User: A phenylalanine sits on a strand of my target, molybdenum cofactor biosynthesis protein MoaE from Desulfurococcaceae. How does this 81-residue minibinder meet it?

Target: MKSFYYLQLPVVNVVVETRIATEAVDVNSIISKLTESSREGCGALVMFMGFVKGVVEGNEVRSLTYEAYESLAVKVMNDIANDLLKTFKVRDLIIIHRVGKLKPRDPTIYIFVTAPEREEAFKAAQLALERVKHEVPIFKLEERSDGSYWVVGDRRRIPSSRS

Starting binder: MSNKKVPLEEIKKALMRRLSLLSELVDEDDPEIMSAYKKAKKASGPFKDEDFVSLDDVDEFIEALLDFMRALIKKERREQQ

Co-folded model of the target and the binder:
């Protein structure tokens, strides 16, 4: 009896990436890579990008400085990504958080999610952002025309003694 | 003047979470780490049972957490050399 050998179609590997970056990323390159998942049945990509506000409470923002313990932050972001992959029917998940002193309009965080269905991609991206904001040990100092403020959870600004 | 009390349940959870994560990395045999850890723990005191904390309490806790984190980073760098 004659055995058949089948050539396997090239497999597009799942991308799960969590990292700290000092520079902005090439968003178009990441999107181009992630749409290769079309061969694996994906049809949705959701991207969230946070960026530094130029005005807060009527005051000019001069900078937003992020500081993190990189290895711990990456571990926590990786735990978040793995939990989301178990919870939602999504394929690829990338979380990149910037650190350092950033200026208005600079990107601060990127989240990319691919999935067969758009609803799962949106849900996973939204929950990824919520969990990163609350669980990842990143410290955020906003320097404004009227002083310096710690930012916790995006909504509360606490005057900083470092100003 | 900055002792205004605030109902900051979200901030309280976020900062206590940060303390918890950093505390897992404590080396009890490192005096610099233990000193920074103890200062952060002390600064966390108003956050245990209070519905309200002052803005100065929040700033103090954040500053202590930053110092603790920086001590841990410094130790990690020494160990990578």
């Amino acid at each position: 009896m004659k055995s058949f050998y089948y050539l396997q179609l090239p497999v597009v590997n799942v991308v799960v990436e969590t990292r700290i970056a000092t520079e902005a990323v090439d968003v178009n390159s990441i999107i181009s890579k992630l749409t290769e998942s079309s061969r694996e049945g994906c049809g949705a990509l959701v991207m969230f990008m946070g960026f530094v506000k130029g005005v807060v409470e009527g005051n000019e923002v001069r900078s937003l400085t992020y500081e993190a313990y990189e290895s711990l932050a990456v571990k926590v972001m990786n735990d978040i990504a793995n939990d989301l992959l178990k919870t939602f029917k999504v394929r690829d998940l990338i979380i990149i958080h910037r650190v350092g002193k950033l200026k208005p309009r600079d990107p601060t965080i990127y989240i990319f999610v691919t999935a067969p269905e758009r609803e799962e991609a949106f849900k996973a991206a939204q929950l990824a952002l919520e969990r990163v904001k609350h669980e990842v040990p990143i410290f955020k100092l906003e320097e404004r025309s009227d002083g310096s403020y710690w930012v916790v959870g995006d909504r509360r600004r606490i005057p900083s003694s470092r100003s | 003047m900055s002792n205004k009390k605030v109902p900051l349940e979200e901030i309280k959870k976020a900062l206590m979470r940060r303390l918890s994560l950093l505390s897992e990395l404590v080396d009890e045999d490192d005096p610099e780490i233990m000193s920074a850890y103890k200062k952060a723990k002390k600064a966390s005191g108003p956050f245990k049972d209070e519905d309200f904390v002052s803005l100065d309490d929040v700033d103090e806790f954040i500053e202590a957490l930053l110092d603790f984190m920086r001590a841990l980073i410094k130790k990690e760098r020494r160990e990578q050399q």

Reply: That residue, F139, touches binder R18 on helix 1 and I62, L65, L66 and M69 on helix 3. The target also offers aromatic W150 and Y69, nonpolar P137 and I158, and charged E67 and R162. Every structure and binding effect here is computed, not measured.

User: Binder R17 rests against target E135, and R70 on helix 3 forms a salt bridge with target E67. Quick check on R17Y with R70M: gain, loss, or wash?

Reply: A predicted loss against the parent sequence, meaning the best design so far. Y17 still touches E135, but M70 has no lasting contact, and binder E10 leaves target H134. The missing E67 bridge may contribute, though neither substitution is tested alone.

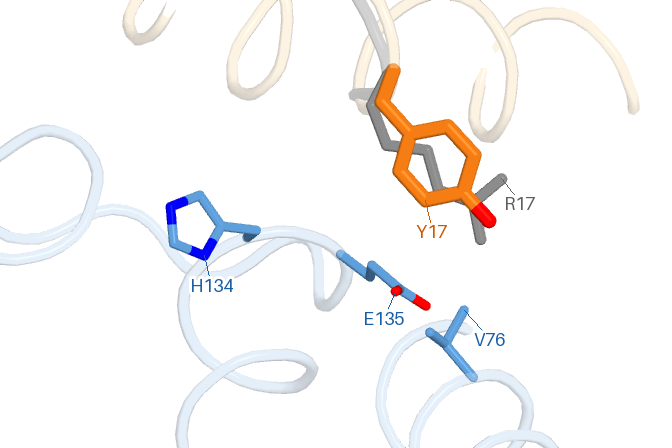
R17Y near target H134 and E135, with the old side chain gray, the new one orange and target residues blue. The close-ups each come from a single predicted structure, whose polar contacts are dashed; the text follows the consensus of the predictions, so the two can differ.

User: I11 on helix 1 lies against target V152, R156 and I158. True or false: I11L with R70K, at the E67 bridge, weakens binding.

Reply: False; predicted binding barely shifts. L11 keeps V152 and I158, and K70 keeps the bridge. Preserving a nonpolar side chain and a positive charge seems sufficient.

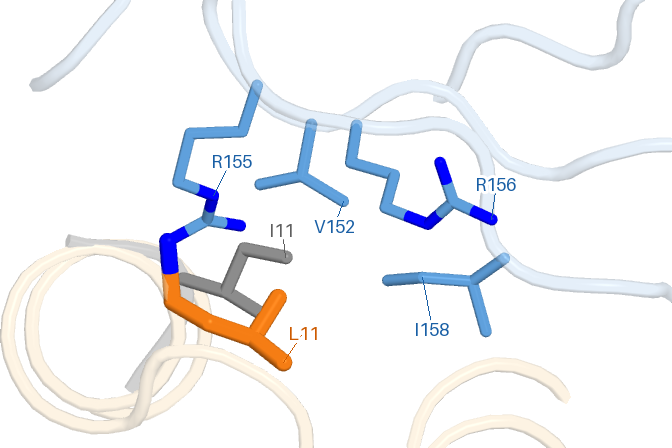
I11L beside target V152, R156 and I158.

User: R18 hydrogen-bonds to the target backbone at V136 and I138 and touches P137 and F139. How would you describe the impact of R18M with R70K?

Reply: Negligible, by prediction. M18 loses the hydrogen bonds but retains the packing, while K70 pairs with target E67. Methionine is easier to bury than arginine, which may offset the lost bonds.

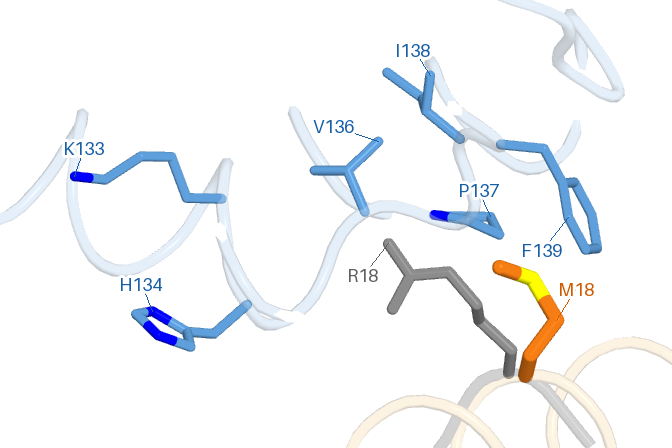
R18M beside target V136, P137, I138 and F139.

User: Neither M1, in a loop, nor I33, on helix 2, steadily touches the target. M1K with I33V: gain, loss, or wash?

Reply: A computed wash. The new side chains make no stable contact either, which probably explains the indifference.

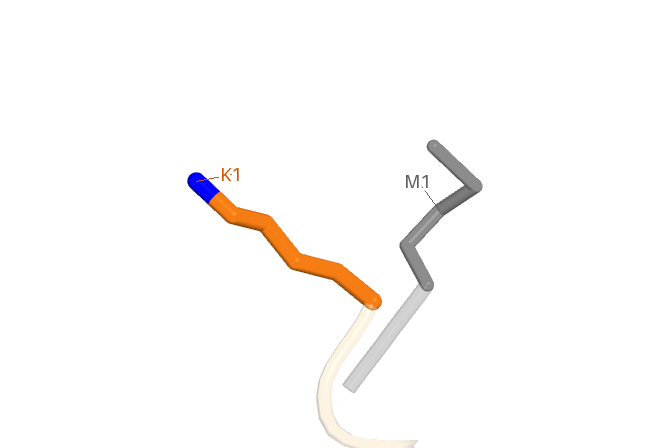
M1K, with no target residue near enough to draw.

User: L21 on helix 1 nestles against target V76 and P137. True or false: L21Y, with R70I at the E67 bridge, weakens binding.

Reply: True, and the predicted drop is large. Y21 keeps those neighbors and adds target L72, while I70 loses E67. Tyrosine may be too bulky or polar for this patch, compounding the loss of the bridge.

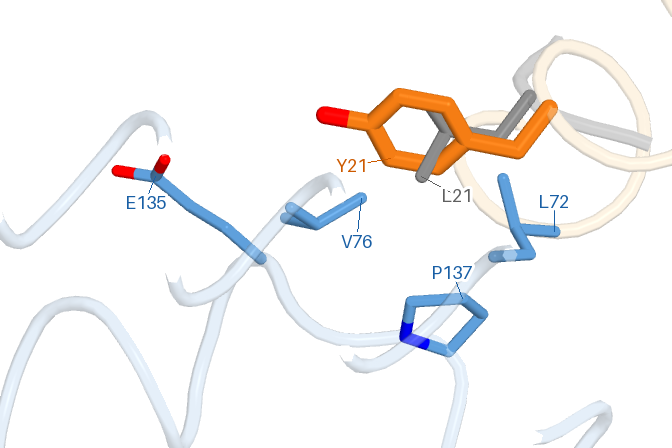
L21Y among target L72, V76 and P137.

User: Loop residue L8 only grazes target R156. What is the impact of L8P with R70Q, again opposite target E67?

Reply: Most likely negligible, in the model. P8 settles against R156, and Q70 hydrogen-bonds to E67. This suggests that a neutral polar partner can serve E67, whereas both variants with a nonpolar residue at 70 fare worse.

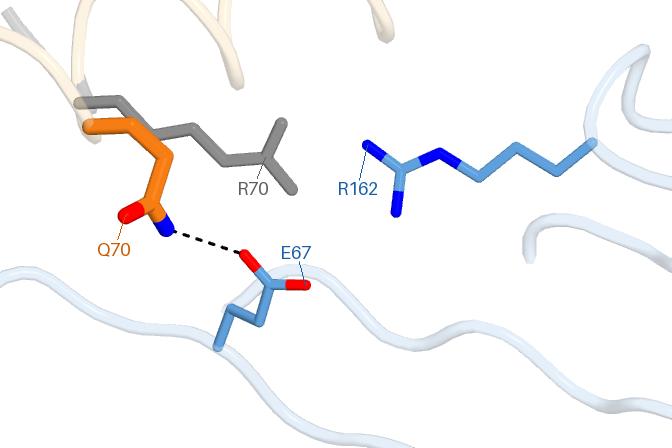
R70Q near target E67 and R162.

User: D59 on helix 3 hydrogen-bonds to target W150 and S161, and R17 leans on target E135. R17N with D59E: gain, loss, or wash?

Reply: A predicted wash. N17 bonds to the E135 backbone, and E59 holds S161 but gives up W150. The longer acid appears tolerable, perhaps helped by new packing elsewhere, such as binder L15 against target V152.

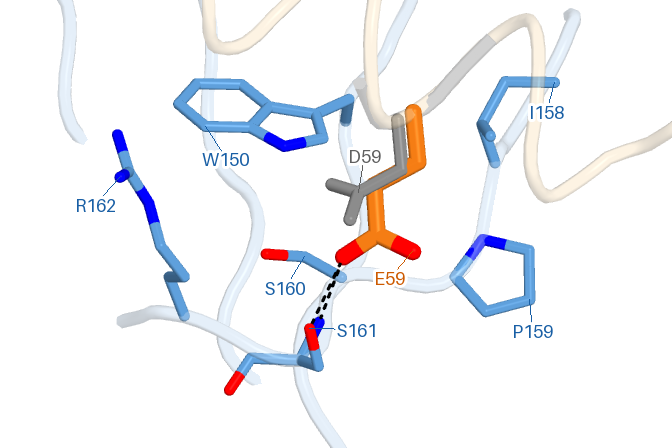
D59E beside target W150, S160 and S161.

User: E63 on helix 3 forms a salt bridge with target R162, and R18 bonds to the target backbone around P137. True or false: R18W with E63I weakens binding.

Reply: False, predicted binding strengthens, and this variant becomes the parent sequence. W18 spreads over target V136, P137, I138 and F139 and hydrogen-bonds to the H134 backbone. I63 gives up the bridge but touches target W150 and R162. Greater nonpolar burial is a plausible reason, though the credit cannot be divided.

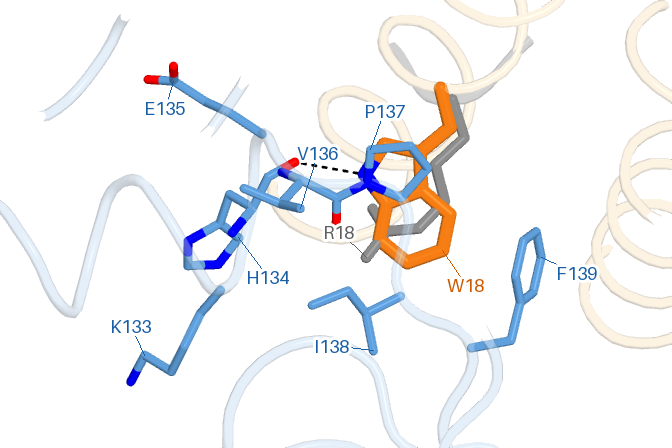
R18W along the target stretch from K133 to F139.

User: R17 still touches target E135, and L65 touches target F139. How would you describe R17L with L65I?

Reply: The expected impact is negligible. Both replacements keep those partners, suggesting that position 17 can do without its charge and that 65 accepts a differently branched nonpolar residue.

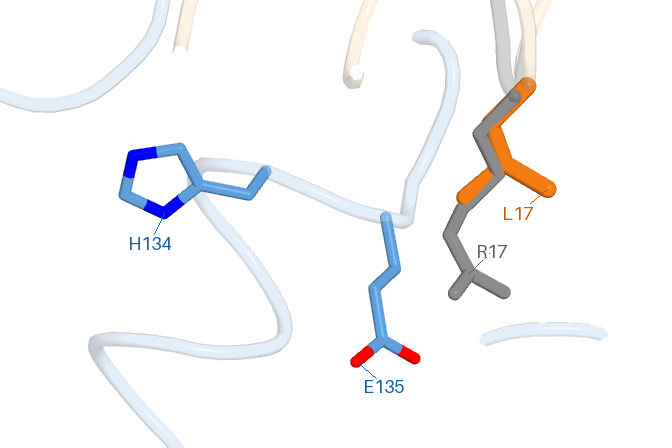
R17L near target H134 and E135.

User: E10 on helix 1 now just brushes target H134, while W18 covers target V136 through F139. E10Q with W18Q: gain, loss, or wash?

Reply: A modelled loss. Q10 remains marginal, and Q18 retains only P137 and F139, without the backbone bond. Position 18 is the likelier cause, since glutamine offers little nonpolar surface.

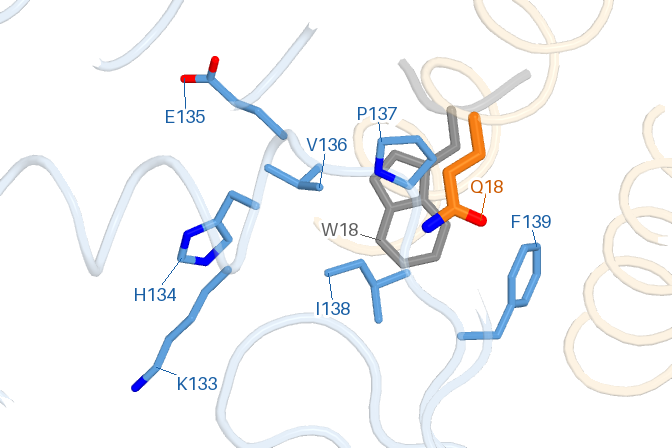
W18Q beside target H134, P137 and F139.

User: I62 sits against target F139 and W150, and E76 on helix 3 hydrogen-bonds to target Y69. True or false: I62R with E76N weakens binding.

Reply: True, by a wide predicted margin. The binder shifts position, R62 leaves the aromatic pair for target V152, and N76 hardly reaches Y69. Binder D59 also loses its bond to W150. A long, charged side chain probably cannot be accommodated where isoleucine fits, although shortening residue 76 may add to the cost.

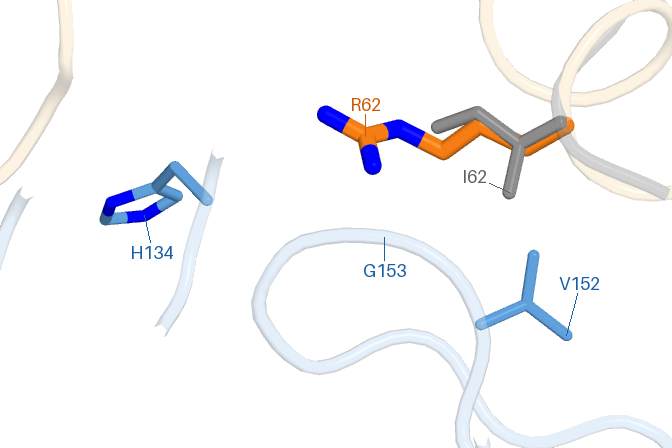
I62R near target H134, V152 and G153, with the old binder laid onto the new pose.

User: L25 on helix 1 contacts target Y69, and D59 bonds to target W150 and S161. What is the impact of L25V with D59P?

Reply: Negative, by prediction. The shorter V25 scarcely meets Y69, and P59 touches target I158 but makes none of aspartate's hydrogen bonds. Either loss could matter, and proline may also strain the helix.

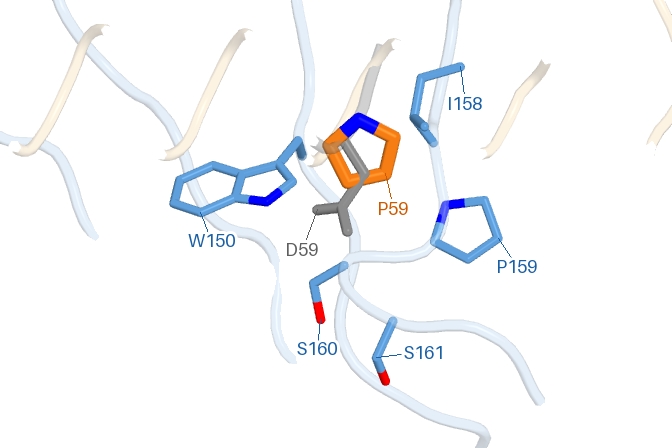
D59P near target W150, I158 and S161.

User: L66 touches target E67, F139 and W150. L66F, plus R17L beside target E135: gain, loss, or wash?

Reply: A wash, as computed. L17 stays on E135, and F66 keeps leucine's partners while reaching target R162. There seems to be room for a ring, but little reward for it.

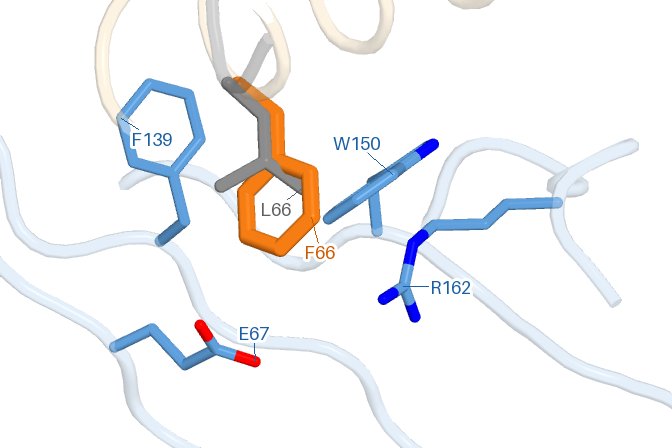
L66F among target E67, F139, W150 and R162.

User: L55 on helix 3 skims target I158 and P159. True or false: L55V with W18K, removing the ring over target V136 through F139, weakens binding.

Reply: False; predicted binding hardly moves, and the parent sequence stays. V55 rests on P159, while K18 touches only P137 and F139. Glutamine keeps those same partners in a variant that fares worse, so the contacts don't explain the difference. Lysine's longer hydrocarbon stem may help, or V55 may compensate.

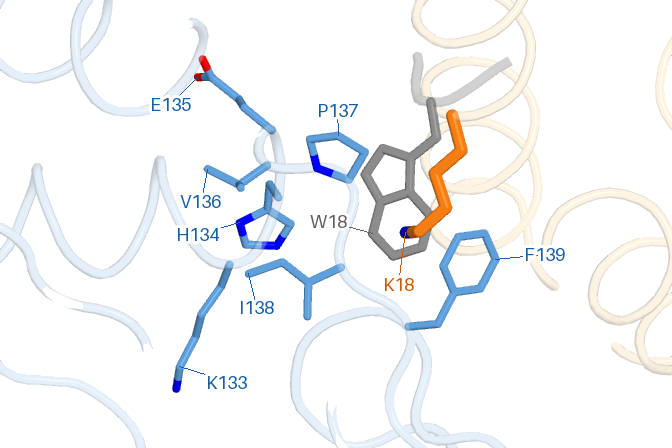
W18K beside target H134, P137 and F139.

User: L22 on helix 1 touches target L72, and R17 touches target E135. How would you describe R17Q with L22R?

Reply: Strongly negative, in the prediction. Q17 moves to target P137, and R22 finds no stable partner. Binder W18 also loses its backbone bond, and L21 loses target V76. Since position 17 tolerates asparagine and leucine, I suspect the charge at 22 unsettles this nonpolar face.

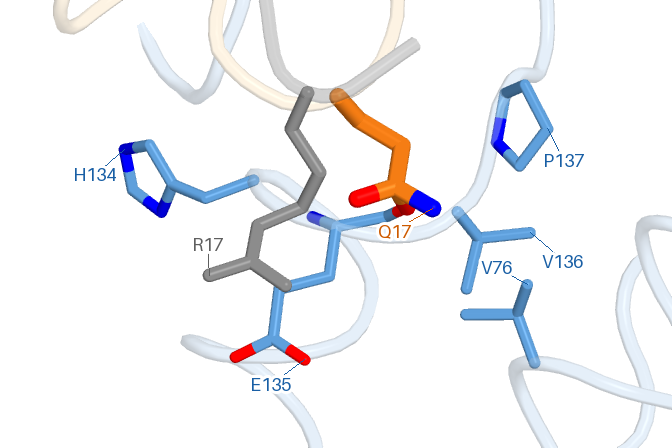
R17Q near target E135 and P137.

User: Binder L72 on helix 3 lightly touches target Y69, and L21 meets target V76 and P137. L21Y with L72T: gain, loss, or wash?

Reply: A predicted loss. T72 packs against Y69 and Y21 adds target L72, yet binder W18 loses its backbone bond and its contact with target I138. Both variants carrying Y21 fare worse, suggesting that tyrosine fits poorly despite touching more.

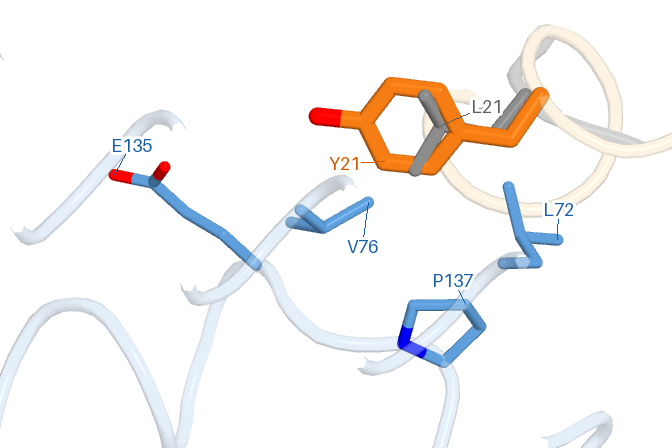
L21Y beside target L72, V76, E135 and P137.

User: A14 on helix 1 touches target H134, and M69 spans target E67, A68, Y69 and F139. True or false: A14T with M69S weakens binding.

Reply: False, it is predicted to bind more strongly and becomes the parent sequence. T14 hydrogen-bonds to H134 and reaches target V152. S69 keeps only F139, while binder L72 settles onto Y69. Threonine's hydroxyl and methyl plausibly suit its mixed surroundings, and serine may relieve crowding, but neither effect is isolated.

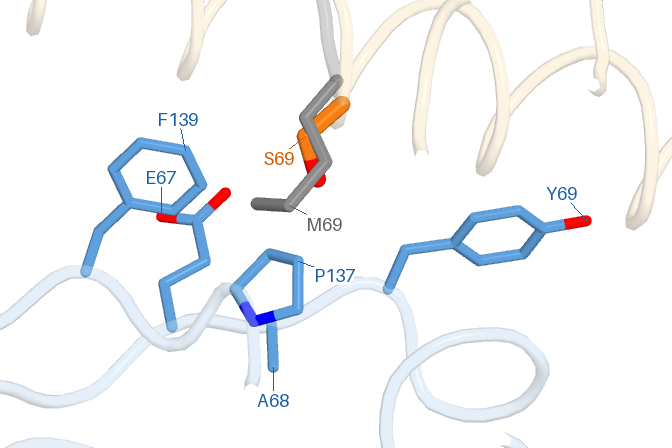
M69S near target E67, A68, Y69 and F139.

User: Which design comes out best overall?

Reply: The one carrying A14T, R18W, E63I and M69S. It is predicted to bind better than the start, with a confidently modelled interface.

Final binder: MSNKKVPLEEIKKTLMRWLSLLSELVDEDDPEIMSAYKKAKKASGPFKDEDFVSLDDVDEFIIALLDFSRALIKKERREQQ

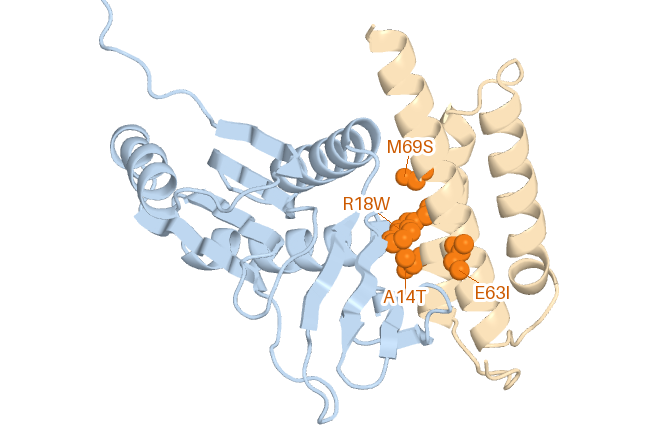
The final complex, with the target pale blue, the binder pale orange and side chains that differ from the start as orange spheres.

User: What does this target want from a binder?

Reply: The predictions favor a nonpolar center. Binder positions 62, 63, 65 and 66 cover target F139 and W150 with isoleucine and leucine, while 11, 55 and 58 meet target I158. Leucines at 21, 22 and 25 suit the patch formed by target Y69, L72, V76 and P137. Position 18 seems to prefer ample nonpolar surface: the best design has tryptophan, though a lysine variant does about as well.

Around that center, they favor polar partners: threonine at 14 for target H134, an acid at 59 for target S161, arginine, lysine or glutamine at 70 for target E67, and glutamate at 76 for target Y69. Position 69 can be small, and 17 accepts several side chains.

They argue against arginine at 22 or 62, tyrosine at 21, glutamine at 18, proline at 59 and nonpolar residues at 70. Each warning is an inference, because every variant pairs two substitutions.